# Minibinder mutants against a PH domain-containing protein

The target is a PH domain-containing protein from Pseudomonadota.

Target sequence: MSNKFDTFIKSQSHNTSTESSTHLTIEQEKELWINKLAELYSLVNKSLEDYVNSGDVRITRSPVTLHEEQIGSYRVDQLEILIGRQVVRLKPIGTFLIGARGRVDMVGPRGSVRFVIVPPASQKPTIEITISTVGEVTKPKPEPKHVPPEEWVWKISTLPPRIMYVDLNSESFQDALIGVVNGDS

Starting binder: NPPSKLIKIKIYLEPFTLTYIIDENNVSDEEFDEIMKVLEKLRELFRGDSTQRRQVERAMRFLEDLKARQ

In silico complex, binder last:
């Protein structure tokens, strides 16, 4: 799966520049993403531990291949959560995204939510657009503060049109899981 | 007549920053379409956040006004 907008942005070259705010190589970005996936899956297992032990829930992993233009093809695990007859799937999407350093979609029978890797203080996606004249001295507008890639964290993202980030923990994960199975919260 | 000013449009959308430099008096159809495509997608992305959406719409109007003055 690819983000058409991300591809469009990165292909712009005429009188444009696209700058990453990170110093990581492509391989370092991939490794960070894979480590973040492991962190998310550890939280999932911890959040459901008692129910897996009781036999009420079963969690399985299966390999999937992701294709991202910057990395190529690579394998990661997808999770499947079985609760009675209900099936919920956590589907990794990728790391080279606009607005996040990674995304996993949790898809249930009656809904879906997104997990995204965003700066820890972030509560919603934001944009800043400035228009200025080249060569004129203007009061510098502070650039957004750089948050090192390692400090970005998993959060729950609501779906459009009003995207909000919710802190991810065992309780909020369980609430999101109920939501994708039951279809409302 | 003073020389044409170069206009810088800078879009901060972590982890990326987009920068466009255009001539205020000579915005080509290709440049206009390219930038407007990005802004239209951003408007859709932020359709539920009026503060962010209005930033995008202001930039769209600015570019439209420049193009119309040619």
């Amino acid at each position: 799966m690819s983000n058409k907008f991300d591809t469009f942005i990165k292909s712009q070259s005429h009188n444009t520049s696209t700058e990453s705010s990170t110093h990581l190589t492509i391989e370092q970005e991939k490794e960070l993403w894979i480590n973040k996936l492991a962190e998310l899956y550890s939280l999932v297992n911890k959040s459901l531990e008692d129910y897996v032990n009781s036999g009420d829930v079963r969690i399985t992993r299966s390999p999937v291949t992701l294709h991202e233009e910057q990395i190529g093809s690579y394998r990661v695990d997808q999770l499947e959560i079985l609760i009675g007859r209900q099936v919920v799937r956590l589907k990794p999407i990728g790391t080279f995204l606009i607005g996040a350093r990674g995304r996993v979609d949790m898809v249930g029978p009656r809904g879906s939510v997104r997990f995204v890797i965003v700066p820890p203080a972030s509560q919603k996606p934001t944009i800043e657009i400035t228009i200025s004249t080249v060569g004129e001295v203007t009061k510098p507008k502070p650039e957004p503060k750089h948050v090192p890639p390692e400090e970005w964290v998993w959060k729950i993202s609501t779906l459009p049109p009003r995207i909000m980030y919710v802190d991810l923990n065992s309780e909020s994960f369980q609430d999101a899981l109920i939501g994708v199975v039951n279809g409302d919260s | 007549n003073p020389p044409s000013k170069l206009i810088k449009i800078k879009i901060y959308l972590e982890p990326f920053t987009l920068t466009y430099i255009i001539d205020e008096n000579n915005v080509s159809d290709e440049e206009f379409d390219e930038i407007m495509k990005v802004l239209e997608k951003l408007r859709e992305l932020f359709r539920g956040d009026s503060t962010q959406r209005r930033q995008v719409e202001r930039a769209m109007r600015f570019l439209e006004d420049l193009k119309a003055r040619q």

All structures are modeled, and the effects on binding are estimates that no experiment has tested.

## Mutant 1

Leu18Phe + Thr19Ile + Leu42Phe + Leu45Phe is predicted to bind better than the starting binder and becomes the reference. On the binder's second strand, Phe18 packs against target Phe8, Gln12 and Thr18, where leucine only grazed Thr18; Ile19 remains peripheral. In the first helix, Phe42 adds target Phe8 and Ile98 to its Ile127 contact, and Phe45 newly reaches target Pro125 and Ile163. The larger rings plausibly bury more hydrophobic surface, although no single mutation can be credited.

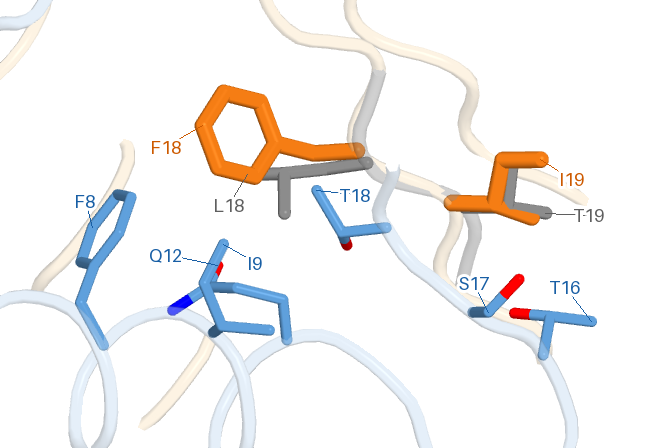
Leu18Phe and Thr19Ile near target Phe8, Gln12, Thr16 and Thr18, with old side chains gray, new ones orange and target residues blue. These views use one predicted model apiece and draw its polar contacts as dashes; the discussion ignores those that don't recur across predictions.

## Mutant 2

Ile9Val + Tyr20Glu scores level with the reference, which is retained. On the first strand, the smaller Val9 still packs against target Ile131. Glu20 gives up the tyrosine's hydrogen bond and packing with target Gln12, suggesting that these contacts are dispensable.

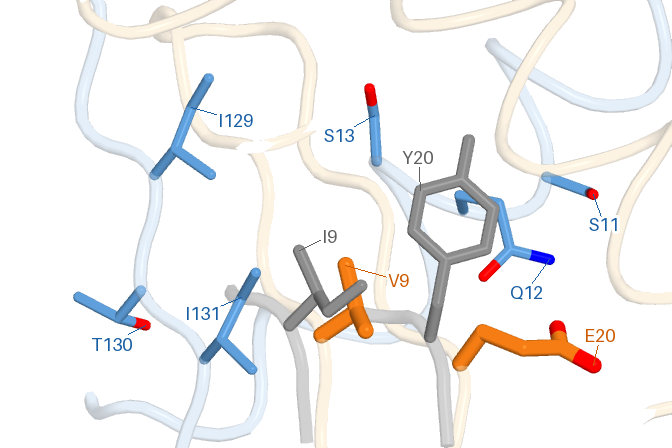
Ile9Val and Tyr20Glu with target Gln12 and Ile131.

## Mutant 3

Ile9Pro + Glu14Val + Phe18Leu + Arg47Val is predicted to bind far worse and is discarded. The pose shifts: Pro9 loses target Ile131, binder Leu6 and Lys8 lose their backbone bonds to target Val134 and Ser132, and Leu18 moves to target residues 127–130. Val14 trades a backbone bond to target Gly99 for packing, while Val47 keeps target Pro161. Proline lacks an amide hydrogen and fits poorly within strands, making it a plausible cause of the disrupted pairing.

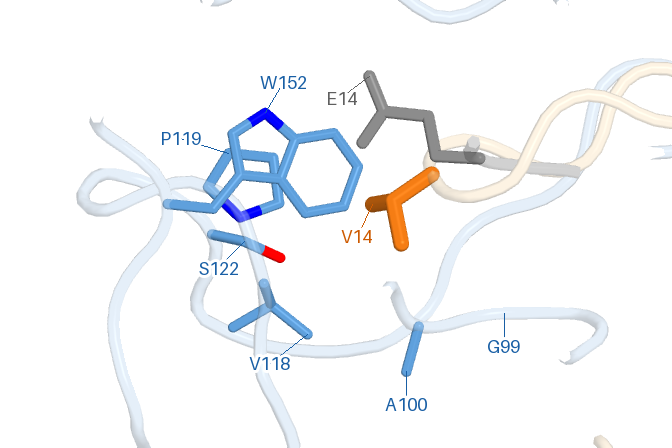
Glu14Val with target Gly99, Pro119 and Trp152.

## Mutant 4

With Lys5Asn + Glu14Asp + Asp49Met + Phe62Val, predicted binding is essentially unchanged, and the reference stands. Asn5 loses target Thr133, and Asp14 contacts target Trp152 instead of bonding to Gly99. Met49 replaces a salt bridge to target Lys124 with packing on Lys124 and Pro125. In the second helix, Val62 preserves the contact with target Ile131. These positions appear tolerant, though gains and losses could cancel.

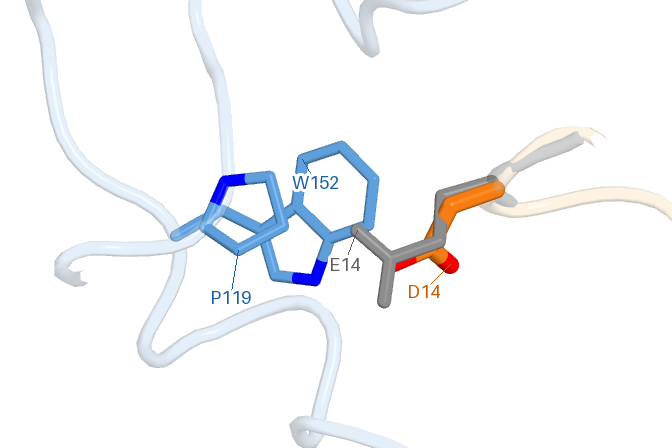
Glu14Asp with target Pro119 and Trp152.

## Mutant 5

Lys10Tyr + Tyr12Arg + Glu14Leu + Tyr20Ser also scores about even with the reference and is not adopted. Tyr10 and Arg12 keep their backbone bonds to target Thr130 and Glu128, adding packing and a salt bridge, respectively. Leu14 exchanges the bond to target Gly99 for packing on Trp152. Ser20 loses target Gln12, and several binder residues lose target Phe8, possibly offsetting the gains.

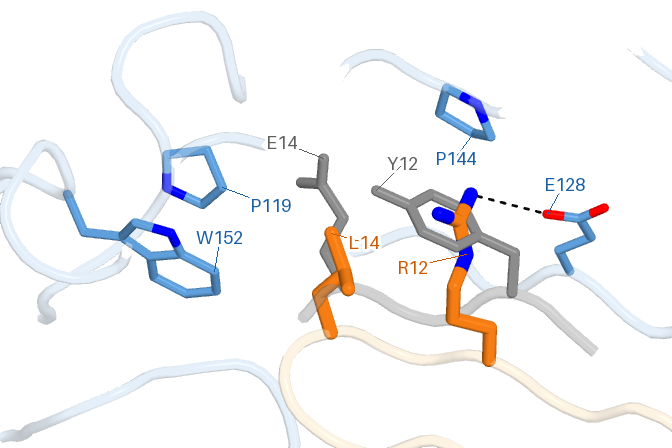
Tyr12Arg and Glu14Leu with target Glu128, Pro144 and Trp152.

## Mutant 6

Glu31Leu + Gly48Gln + Asp49Tyr + Ala59Val scores far below the reference and is dropped. In the loop between the helices, Gln48 packs on target Pro161 but loses glycine's backbone bond to it. Tyr49 swaps the salt bridge with target Lys124 for a hydrogen bond to the Ile163 backbone. Leu31 loses target His14, while Val59 adds target Ile131. Since mutant 4 tolerates losing the same salt bridge, the loop's need for a flexible glycine is a likelier explanation.

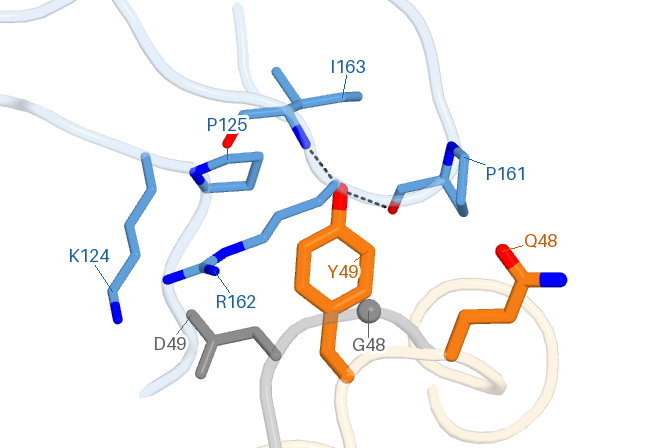
Gly48Gln and Asp49Tyr with target Lys124, Pro161 and Ile163.

## Mutant 7

Glu14Lys + Glu34Ile + Leu39Glu + Phe62Leu is predicted to bind much worse, so the reference is kept. The model finds no reliable binding arrangement, leaving no new contacts to interpret. Previously, Glu14 bonded to target Gly99, Phe62 packed on target Ile131, and Glu34 and Leu39 only brushed the target. A charge replacing Leu39 might destabilize the first helix's hydrophobic packing, but this is conjecture.

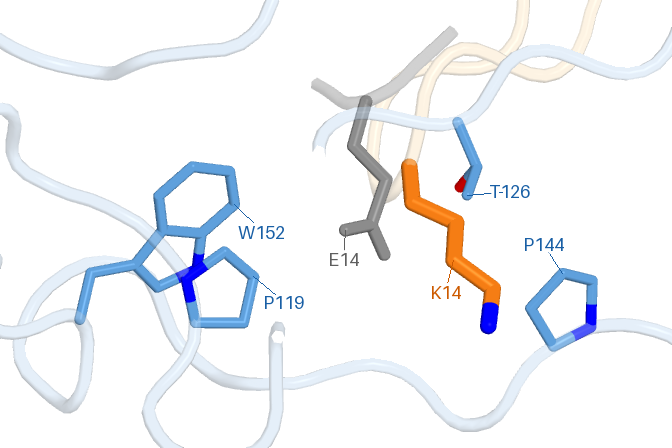
Glu14Lys with target Pro119, Thr126, Pro144 and Trp152.

## Mutant 8

Lys10Thr + Thr17Leu makes no appreciable difference to predicted binding and is not carried forward. Thr10 maintains the backbone bond to target Thr130, an interaction that needs no particular side chain. Leu17 packs on target His14, whereas threonine made only glancing contacts, and binder Tyr20 loses target Gln12.

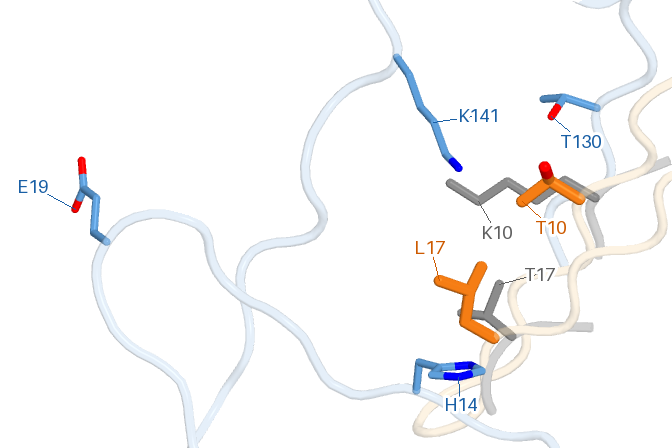
Lys10Thr and Thr17Leu with target His14, Glu19 and Thr130.

## Mutant 9

Lys10Arg + Leu13Arg + Glu34Leu + Arg47Asp scores below the reference and is set aside. Arg10 keeps its backbone bond, Leu34 stays marginal, and Asp47 loses target Pro161. In the loop between the strands, Arg13 retains target Ile98 and adds Gly99 and Pro125. Placing a charge against this nonpolar patch may cost more than the extra packing returns.

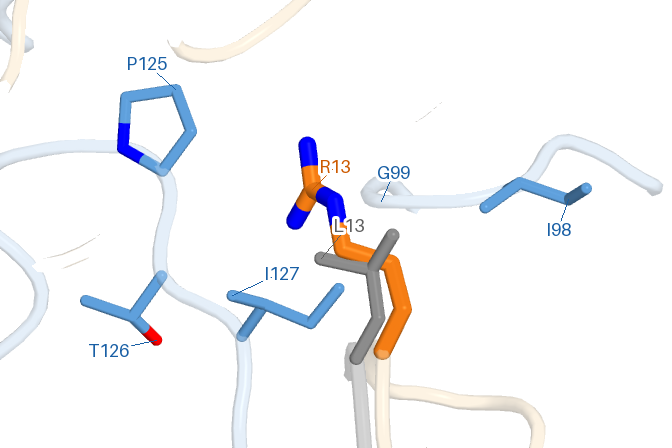
Leu13Arg with target Ile98, Gly99 and Pro125.

## Mutant 10

For Glu34Asn + Gly48Val, predicted binding is far worse, and the reference is unchanged. Asn34 hardly reaches the target, much like the glutamate. Val48 loses the backbone bond to target Pro161, binder Phe45 loses target Ile163, and binder Arg47 approaches the like-charged target Arg162. As in mutant 6, replacing glycine appears to disturb this loop, although a contribution from position 34 cannot be excluded.

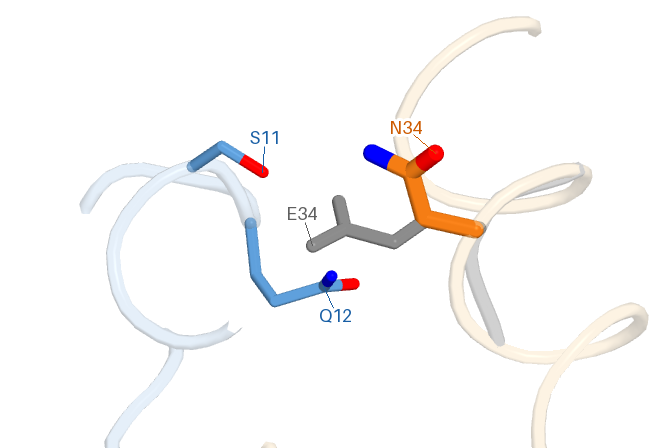
Glu34Asn near target Ser11 and Gln12, with the old binder superimposed on the new pose.

## Mutant 11

Tyr12Trp + Pro15Val + Glu34Gln + Gln55Met falls far below the reference and is not kept. Trp12 and Val15 preserve their predecessors' contacts, with Val15 adding a hydrogen bond to target Ser21. Gln34 has no stable contact. Met55 packs on target Glu128 and Ile129 but cannot reproduce glutamine's hydrogen bonds to the Ile127 and Ile129 backbone. Leaving that strand edge unsatisfied could be costly, as could binder Phe18 losing target Phe8.

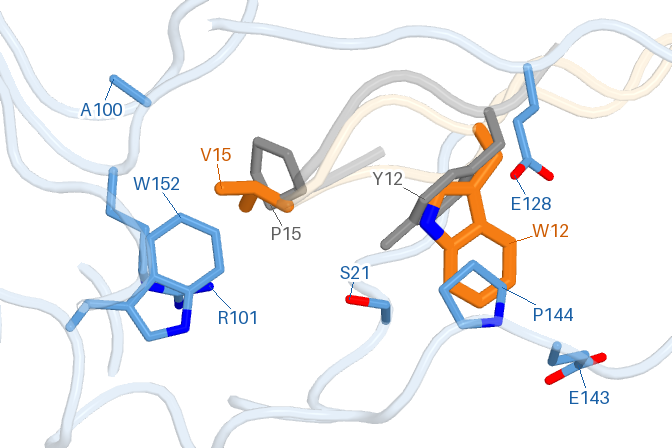
Tyr12Trp and Pro15Val with target Ser21, Arg101, Glu128 and Trp152.

## Mutant 12

Glu14Pro + Gln55Lys is predicted to bind better and becomes the new reference. Pro14 keeps the backbone bond to target Gly99 and packs on Trp152, perhaps also stiffening the loop. Lys55 retains the hydrogen bond to the target Ile127 backbone and loses that to Ile129, but adds packing on Ile127 and a salt bridge to Glu128. A positively charged donor seems well matched to this strand edge, though the two effects are not separated.

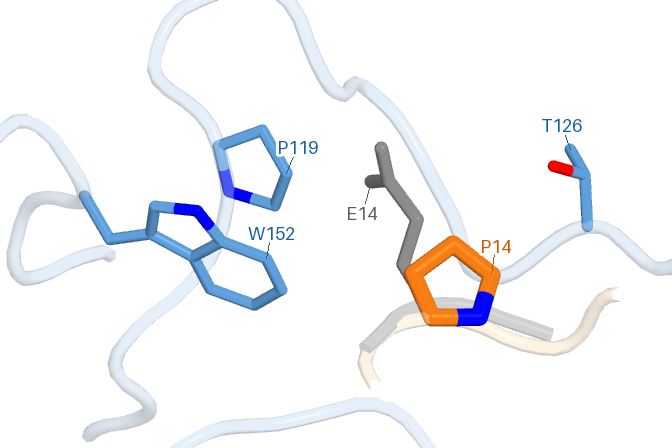
Glu14Pro with target Pro119, Thr126 and Trp152.

## Mutant 13

Lys10Glu + Pro15Lys + Tyr20Phe + Lys41Ile scores above the reference and replaces it. Glu10 adds a hydrogen bond to target Thr130. Where proline packed on target Arg101 and Trp152, Lys15 bonds through its backbone to Ser21, hydrogen-bonds to Thr95 and packs on Glu29, Thr95 and Arg101. Phe20 keeps target Thr16, and Ile41 contacts target Phe5 instead of Phe8. Binder Pro14 loses its bond to Gly99, but the second strand now pairs along target residues 15–21, which may underlie the gain.

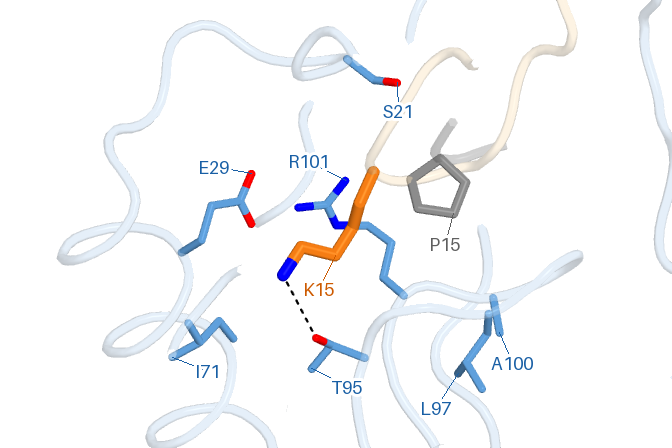
Pro15Lys with target Ser21, Glu29, Thr95 and Arg101.

## Mutant 14

Leu6Pro + Phe16Tyr + Phe20Tyr + Phe62Met scores on a par with the reference, which stays. Pro6 keeps its backbone bond and packing with target Val134, so proline seems acceptable near the start of this strand. Tyr16 leaves target Ser21, Gln70 and Phe96 for Phe5, Tyr20 trades target Thr16 for a hydrogen bond to Gln12, and Met62 still covers target Ile131. These exchanges appear to balance.

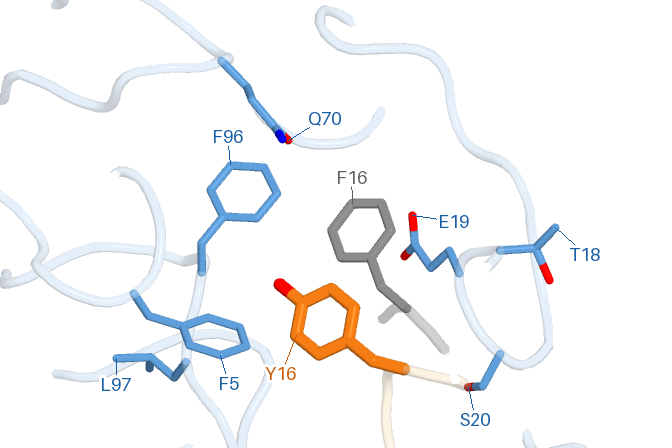
Phe16Tyr with target Phe5, Gln70 and Phe96.

## Mutant 15

Glu10Lys + Leu13Tyr + Thr17Leu + Phe18Leu is predicted to bind worse and is not adopted. Lys10 exchanges the extra hydrogen bond to target Thr130 for a salt bridge with Glu143, and Leu17 stays paired with target Glu19. Tyr13 gains target Ile127 but loses the bond to Ser21. Leu18 gives up target Ile9 and Phe96 for Phe8, and binder Pro14 loses target Ile98 and Ala100. More bulk at position 13 and less at 18 may both impair the fit.

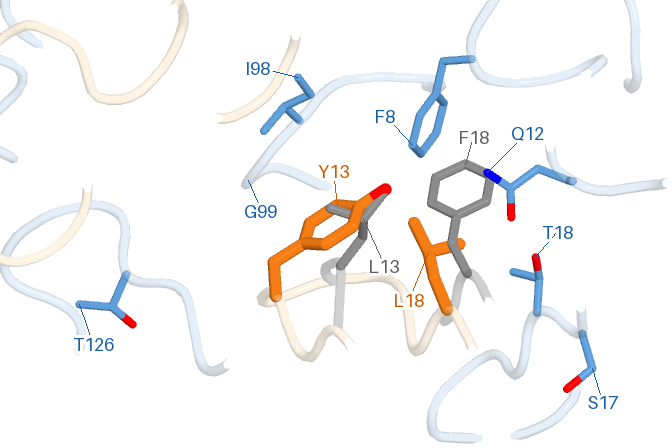
Leu13Tyr and Phe18Leu with target Phe8, Thr18 and Ile98.

## Mutant 16

Leu6Arg + Ile11Leu + Pro14Val + Ile19Gln scores below the reference, which is retained. Arg6 and Leu11 preserve the earlier contacts with target Val134 and with Ile127 and Ile129, respectively. Val14 loses target Ile98 and the hydrogen bond to Arg101. Gln19 loses backbone pairing with target Ser17 and packing on Glu19. A looser loop and second strand could account for the decline.

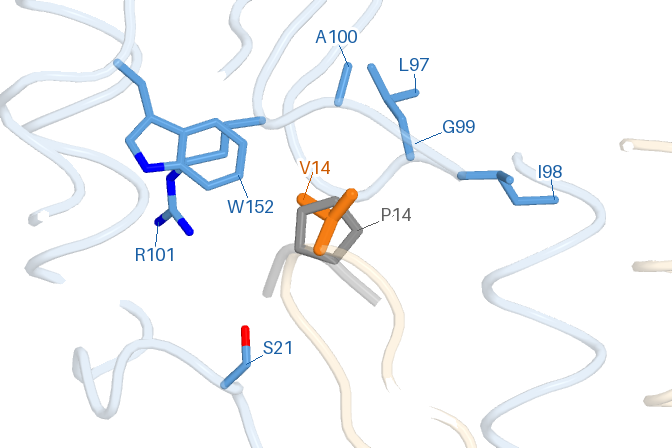
Pro14Val with target Ile98, Gly99, Arg101 and Trp152.

## Final design and target preferences

Mutant 13, which also carries the mutations of mutants 1 and 12, is the best overall. Its interface is modeled confidently, and it is predicted to bind far better than the starting binder.

Final sequence: NPPSKLIKIEIYLPKFTFIFIIDENNVSDEEFDEIMKVLEIFREFFRGDSTQRRKVERAMRFLEDLKARQ

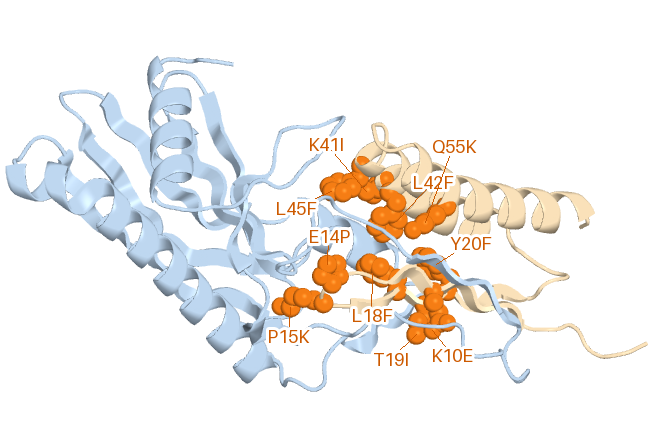
The final complex, with the target pale blue, the binder pale orange and side chains that differ from the start as orange spheres.

The predictions favor backbone pairing with two target strands: binder positions 6, 8, 10 and 12 along target residues 128–134, and positions 15, 17, 19 and 21 along target residues 15–21. Nonpolar binder side chains at 9, 11, 56, 59 and 62 cover target Ile127, Ile129 and Ile131, with latitude in size at 9 and 62. Leu13, Phe42, Phe45 and Phe46 cover the target patch formed by Ile98, Pro125, Ile127 and Ile163, while Phe18 meets target Ile9 and Phe96.

The models also favor Pro14 against target Trp152, Lys15 near target Thr95, Gly48 at target Pro161, and a hydrogen-bond donor at 55, with lysine also pairing with target Glu128. Binder positions 10 and 20 accept varied side chains.

Changes to avoid, on these predictions, are proline at 9, arginine or tyrosine at 13, leucine at 18, methionine at 55 and replacement of Gly48. Every mutant that replaces Glu34 also scores lower, which its sparse contacts do not explain. Because mutations are always combined, each of these preferences remains an inference.